The target is the probable endolytic peptidoglycan transglycosylase RlpA from the Bacteroidota/Chlorobiota group: MGIMTASWYGPRFHGKITANGEIYNQMALTAAHKSLPFGTLLQITNLRNGKSIIVRINDRGPYIDGRDLDLSKGTAKTLGILHRGIVRVKVQEIVINSDTQPASTLN

The starting design is a helical minibinder of 92 residues: NETLLEKIANILLSAQADGEGKSEKEKKEFVKERKAEVVEGMKNKIKEKGITEEEYSVMILEEAIKSAEEGGYTKIAEYVQKNLDKVKKLIQ

Predicted complex (target, then binder):
């Protein structure tokens, strides 16, 4: 998926209902994206310090030109970016292939 | 005239606006702008979990109360609790 420009939700937690119908939990490893399916798993790497984490898409936005992701506070803390406003991160989609069926079970 | 999920969305969005310090005018606009998206997300979550609207409504308000309390927003938690009590009476 390449490089994205990310920020994180503001310093205050307010019991926000996310676009996928759950309550934002600042300690959870989640992110907002304009269009990725809810439940998408992204590996996010801070290129300055090499820290990496997996997040789940559970919300929509940000709707601001030049921003691709809004990270939860817990995600931003783990990546070492709480003291920053906007950062560039490496993003890779993680695909869990739970639909793969061994050939031995088909007969 | 207002559906159960619209009522729940109004409660949660109003609580968020209050916690962010919005004026009453800003709060009304905020709720109006976001309600449809939030209701759609609620419907999808209900379908995903295989629960009723009534079960979801109680669950999500309880989660919001817990979240507000963990964040130190005692008055917001009290506001949501009052509305949870009303919703429980409504859906009996």
């Amino acid at each position: 998926m390449g490089i994205m420009t990310a920020s994180w939700y503001g310093p205050r937690f307010h019991g926000k209902i996310t676009a996928n119908g759950e309550i934002y939990n600042q300690m959870a490893l989640t992110a907002a994206h304009k269009s990725l399916p809810f439940g998408t798993l992204l590996q996010i790497t801070n290129l300055r310090n090499g820290k990496s984490i997996i997040v789940r898409i559970n919300d929509r936005g940000p709707y601001i030109d030049g921003r691709d992701l809004d990270l939860s506070k817990g995600t931003a803390k783990t990546l070492g970016i709480l003291h920053r406003g906007i950062v560039r991160v490496k993003v890779q989609e993680i695909v869990i292939n739970s639909d793969t069926q061994p050939a031995s079970t088909l007969n | 005239n207002e559906t159960l999920l619209e009522k729940i969305a109004n409660i949660l969005l109003s609580a968020q606006a209050d916690g962010e310090g919005k004026s009453e005018k800003e709060k009304k606009e905020f709720v109006k702008e976001r309600k449809a998206e939030v209701v759609e997300g609620m419907k999808n979550k209900i379908k995903e979990k295989g629960i009723t609207e009534e079960e979801y409504s109680v669950m999500i308000l309880e989660e919001a109360i817990k979240s507000a309390e963990e964040g130190g927003y005692t008055k917001i938690a009290e506001y949501v609790q009052k509305n949870l009590d009303k919703v429980k009476k409504l859906i009996q």

The site centres on target residues Pro11 to Asn25, which run from a short helix into two strands joined by a turn. The target offers hydrophobic side chains at Phe13, Ile17 and Ile23, and charges at Lys16 and Glu22. Initially, binder Leu12, Val38, Met42 and Ile60 gather around target Ile17, while binder Leu12, Ile60, Glu63 and Ala64 cover target Ile23. All structures and binding effects described here are computed, and none is measured. Each variant is built on and compared with the reference, the best design up to that point.

Ala64Thr, in the binder's third helix, is predicted to be severely damaging. Alanine rests against target Ile23, whereas threonine only grazes target Gly15 and Ile23. The branched, partly polar side chain probably fits badly in a space suited to a methyl group.

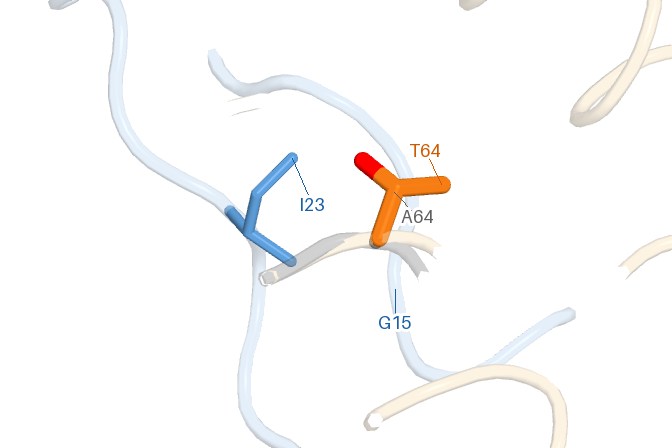
Ala64Thr beside target Gly15 and Ile23, with the old side chain gray, the new one orange and target residues blue. Only one of the repeated predictions is pictured each time, with dashes for its possible hydrogen bonds; the text follows the consensus of the predictions, so the two can differ.

Gly41Gln, in the second helix, is also predicted to do severe damage. The glycine lies just within reach of the target's turn at Ala19, Asn20 and Gly21, and with glutamine the binder cannot be placed reliably. There may be too little room here for a long side chain.

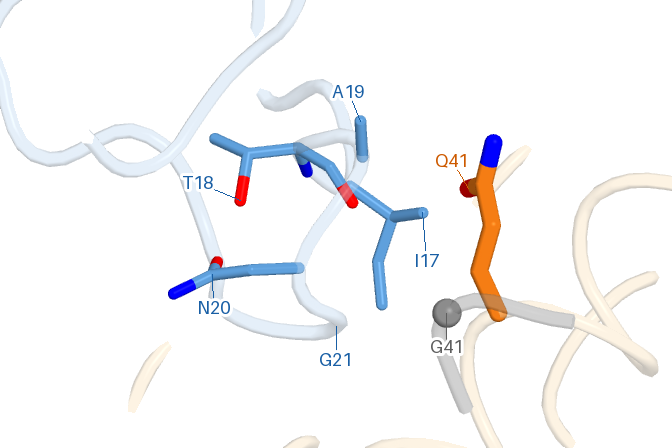
Gly41Gln with target residues Ile17 through Gly21.

Together, Leu12Ser, Glu37Gln and Lys45Arg are predicted to be highly damaging. In the reference, the leucine touches target Ile17 and Ile23, the glutamate meets target Ala19, and the lysine forms a salt bridge with target Glu22. The variant yields no dependable complex. Lost hydrophobic cover is a plausible cause, but no single mutation can be blamed.

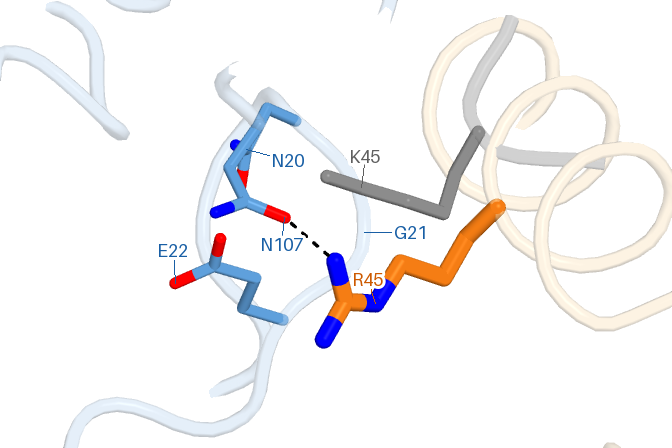
Lys45Arg with target Asn20, Gly21 and Glu22.

Gly19Thr is predicted to be tolerated, with essentially no change. This first-helix position has no consistent partner as glycine, and threonine reaches target Arg12. The added contact brings no evident benefit, so glycine stays.

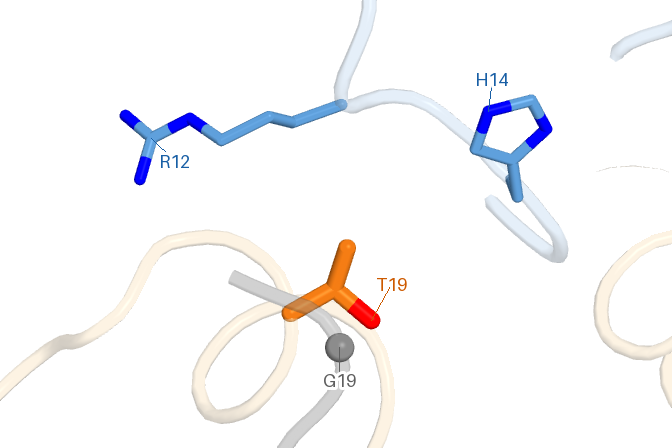
Gly19Thr near target Arg12 and His14.

Gln16Glu, also in the first helix, is predicted to be advantageous and becomes the reference. Glutamine already lies against target Lys16, and glutamate keeps that contact while adding a salt bridge. Because the two side chains are nearly the same shape, the complementary charge is the likely source of the gain.

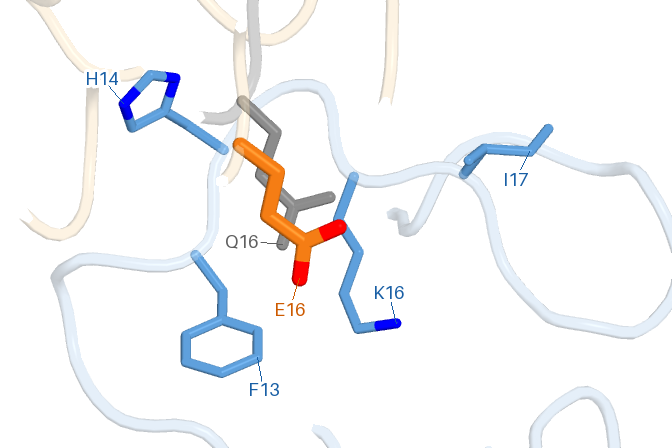
Gln16Glu with target Phe13, His14, Lys16 and Ile17.

The prediction for Tyr73Met, in the loop after the binder's third helix, is neutral, and the reference stands. Tyrosine hydrogen bonds to the backbone of target Pro11 and leans on target His14, while methionine only brushes target Arg12 and His14. The ring and its hydroxyl therefore seem dispensable.

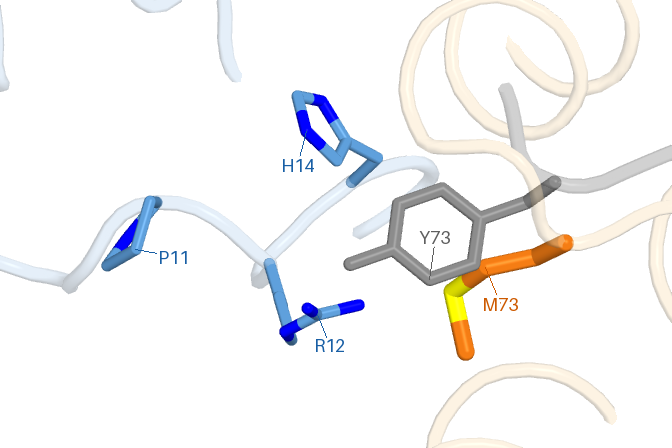
Tyr73Met beside target Pro11, Arg12 and His14.

Combining Glu20Tyr, Gly41Trp and Met42Gln is predicted to be severely damaging. The original glutamate scarcely reaches target Phe13, the glycine faces the target's turn, and the methionine helps cover target Ile17. No trustworthy bound arrangement emerges for the variant. Crowding at binder position 41 would echo Gly41Gln, although a polar replacement for the methionine could also hurt.

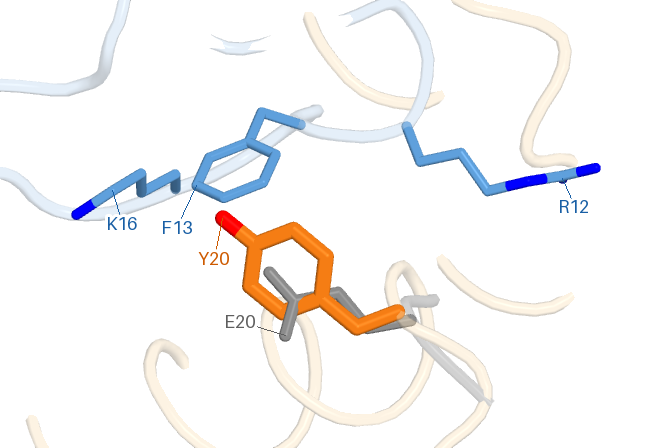
Glu20Tyr laid onto the earlier design's pose, with target Arg12, Phe13 and Lys16.

Ser67Arg, in the third helix, is predicted to be advantageous and is carried forward. Serine hydrogen bonds to the backbone of target Gly15, whereas arginine stretches across target His14, Gly15, Ile23 and Asn25. Binder Glu70 gains a hydrogen bond to target His14, and binder Leu12 and Lys45 pick up target Ile23 and Asn20, respectively. The broader coverage apparently outweighs the losses, which include the salt bridge from binder Glu16.

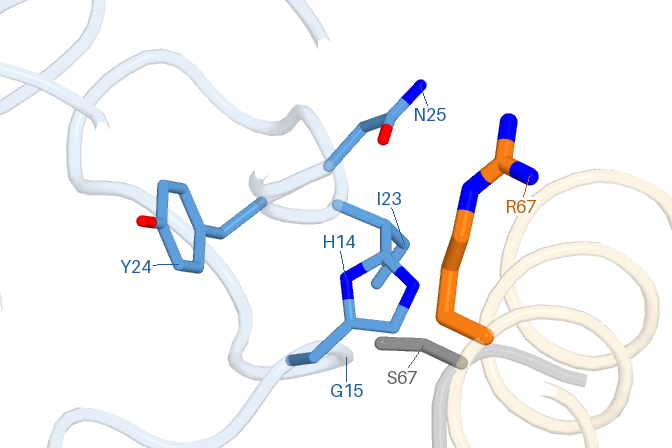
Ser67Arg with target His14, Gly15, Ile23, Tyr24 and Asn25.

Heavy damage is predicted for Ala15Trp in the first helix. Alanine makes only glancing contact with target Phe13, and tryptophan settles against target Gly15. The salt bridge from binder Glu16 returns, but binder Leu12 and Ala64 both lose target Ile23. The bulky ring may lever the binder away from that hydrophobic patch.

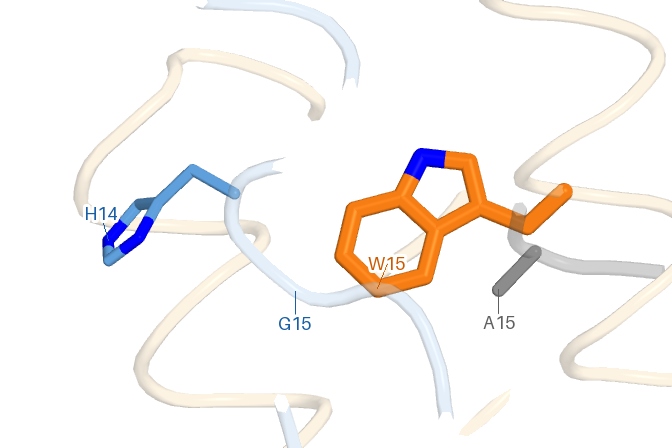
Ala15Trp near target His14 and Gly15.

The charge reversal Glu62Lys is predicted to be tolerated without benefit, and is not kept. Neither side chain at this third-helix position makes lasting contact with the target, which probably explains the indifference.

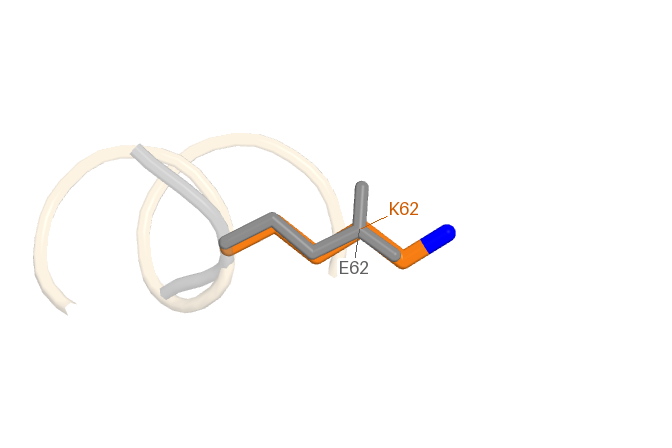
Glu62Lys, with no target residue close enough to be drawn.

Lys45His, in the second helix, is predicted to be strongly damaging. Histidine still touches target Gly21 and Glu22, but lacks lysine's salt bridge to the latter and its contact with target Asn20. Binder contacts with target Phe13 and Ile17 also thin out. A shorter, mostly uncharged ring is presumably a poor substitute for a flexible cation opposite a carboxylate.

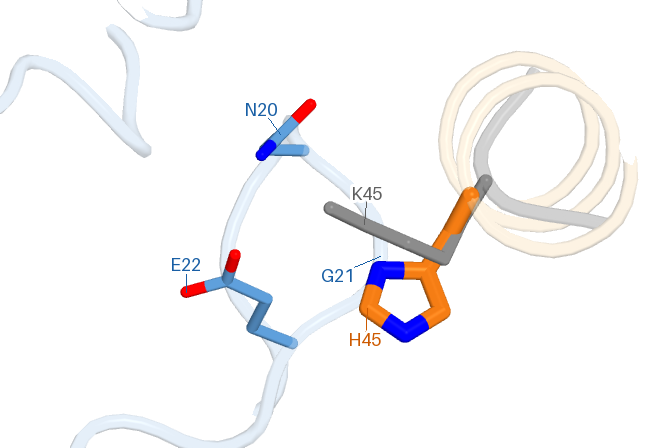
Lys45His with target Asn20, Gly21 and Glu22.

For Arg67Glu, the predicted effect is damaging. Glutamate keeps the contacts with target Gly15, Ile23 and Asn25, but target His14 loses both its contact with this position and its hydrogen bond from binder Glu70. This suggests that arginine's reach or charge helps organize the interface around the histidine.

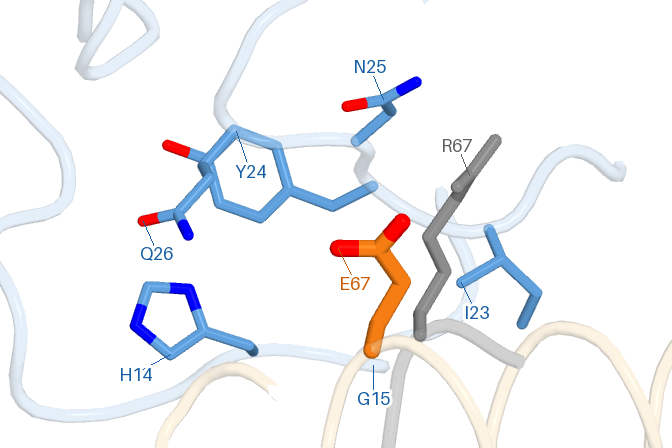
Arg67Glu with target His14, Gly15 and Ile23 through Gln26.

A variant carrying Leu13Val, Gly41Ser and Arg67Tyr is predicted to be severely damaging. Valine gives up leucine's contact with target Ile17, serine hydrogen bonds to the backbone of target Ala19, and tyrosine meets the same residues as arginine. Elsewhere, binder Lys45 loses its salt bridge, and binder Ile60 and Ala64 part from target Ile17 and Ile23, respectively. These central losses probably matter more than the new bonds, though their cause is not isolated.

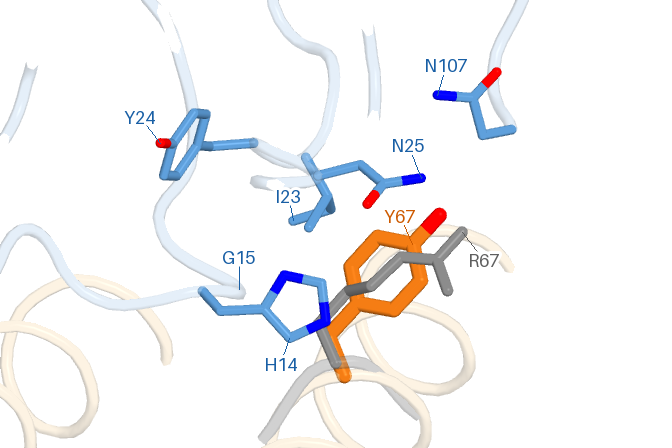
Arg67Tyr among target His14, Gly15, Ile23, Tyr24 and Asn25.

Val38Lys, Arg67Thr and Glu70Thr are jointly predicted to be damaging. Both threonine residues hydrogen bond with target His14, but binder position 67 no longer reaches target Asn25. The lysine keeps valine's contact with target Ile17 and bonds to its backbone, while bringing a positive charge close to target Lys16. Repulsion and reduced coverage could each contribute.

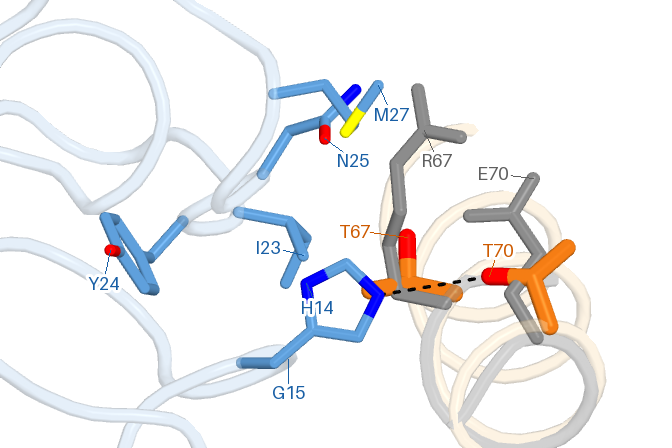
Arg67Thr and Glu70Thr with target His14, Gly15, Ile23 and Asn25.

In the fourth helix, Ile76Tyr is predicted to be damaging. Tyrosine gains a hydrogen bond to the backbone of target Gly15, but target Phe13 loses its contacts with both this position and binder Tyr73. In this setting, the bond seems not to repay the lost packing or the added bulk.

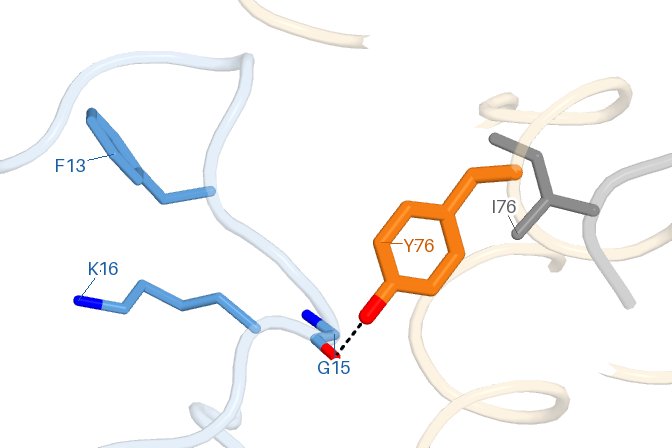
Ile76Tyr beside target Phe13, Gly15 and Lys16.

With Gly19Tyr, Val38Trp and Arg67Gln, the predicted damage is large. Tyrosine spreads over target Pro11 to Phe13, tryptophan extends valine's footprint from target Ile17 to Thr18 and Ala19, and glutamine bonds to target His14 while giving up Asn25. New salt bridges appear too, although binder Leu12 loses target Ile23. The contacts, mostly gains, do not explain so poor a result.

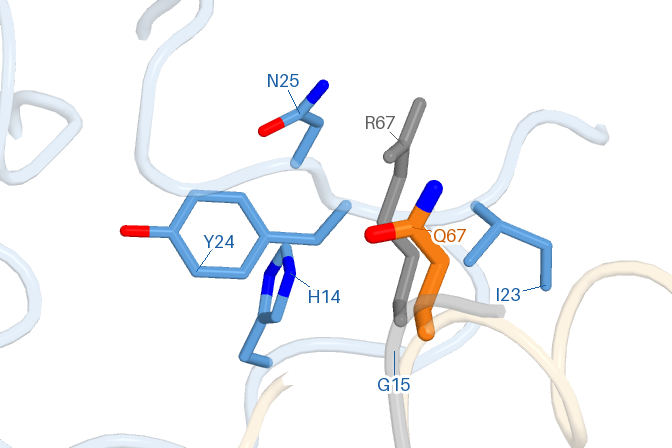
Arg67Gln with target His14, Gly15, Ile23, Tyr24 and Asn25.

The combination of Ala68Asn, Tyr73Met and Ile76Glu is predicted to be advantageous, and all three enter the reference. Where alanine only skims target Phe13 and His14, asparagine hydrogen bonds to target Lys16 and the backbone of target Gly15. Binder positions 73 and 76 both leave target Phe13, with methionine lying on target Arg12 and His14 and glutamate just reaching target Lys16. The new hydrogen bonds are an attractive explanation, since Tyr73Met alone is neutral in an earlier reference, but the gain can only be assigned to the set.

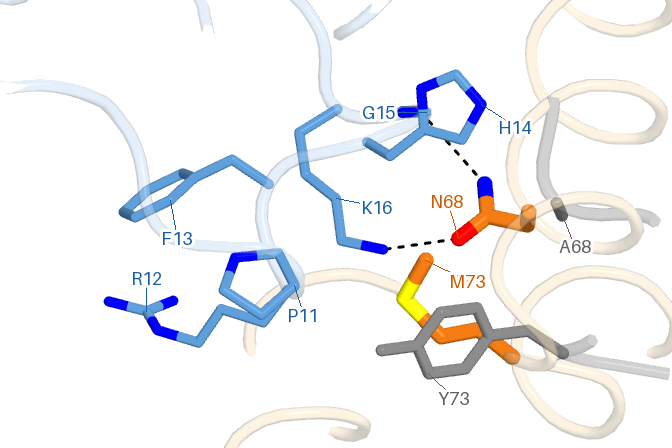
Tyr73Met and Ala68Asn with target residues Pro11 through Lys16.

Glu16Phe, Glu63Lys and Glu76Ile together are predicted to be tolerated, leaving the reference in place. Phenylalanine retains the contact with target Lys16 and adds target Phe13, lysine lies on target Ile23 as glutamate does, and isoleucine finds no regular partner. Binder Asn68 loses its hydrogen bonds, while binder Leu12 regains target Ile23 and binder Arg67 bonds to that residue's backbone. Gains and losses may simply cancel.

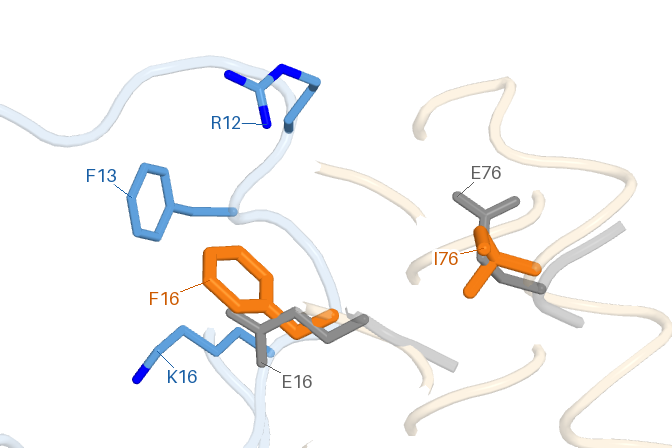
Glu16Phe and Glu76Ile near target Arg12, Phe13 and Lys16.

The best design overall carries Gln16Glu, Ser67Arg, Ala68Asn, Tyr73Met and Ile76Glu. Its interface is modelled with confidence, and it is predicted to be far better than the start: NETLLEKIANILLSAEADGEGKSEKEKKEFVKERKAEVVEGMKNKIKEKGITEEEYSVMILEEAIKRNEEGGMTKEAEYVQKNLDKVKKLIQ

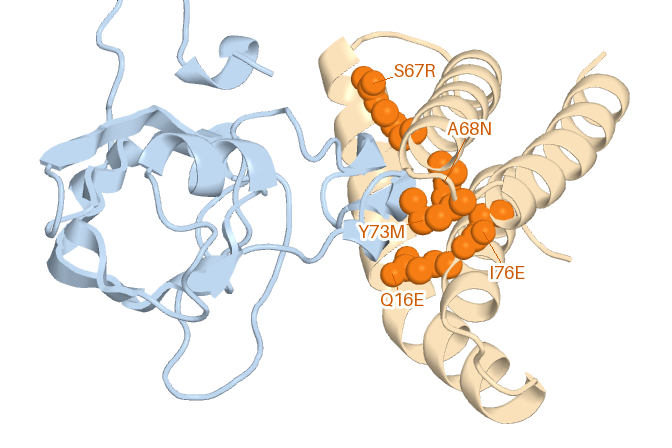
The whole final complex, with the target pale blue, the binder pale orange and side chains that differ from the start as orange spheres.

The predictions favor a binder that closely covers target Ile17 and Ile23. Nonpolar side chains at binder Leu12, Leu13, Val38, Met42 and Ile60 surround the first, and binder Ile60, Glu63, Arg67 and a small Ala64 meet the second. Around this centre, they favor binder Lys45 paired with target Glu22, and a long Arg67 spanning target His14 to Asn25, with binder Glu70 bonding to the histidine. Binder Tyr56 bonds to the backbone of target Gly21, though no mutation tests its importance. Near target Lys16, glutamate is preferred to glutamine at binder position 16, even though its salt bridge does not persist, and binder Asn68, Met73 and Glu76 are favored as a group.

The predictions argue against tryptophan at binder position 15, threonine at 64 and tyrosine at 76. They also favor keeping binder Gly41, since every variant that replaces it fares much worse, although only glutamine is tried alone. Binder positions 19, 62 and 73 each accept a single substitution with little effect. Extra contacts from large aromatic side chains are no assurance of better predicted binding, especially when they come with looser packing on the target's two isoleucines.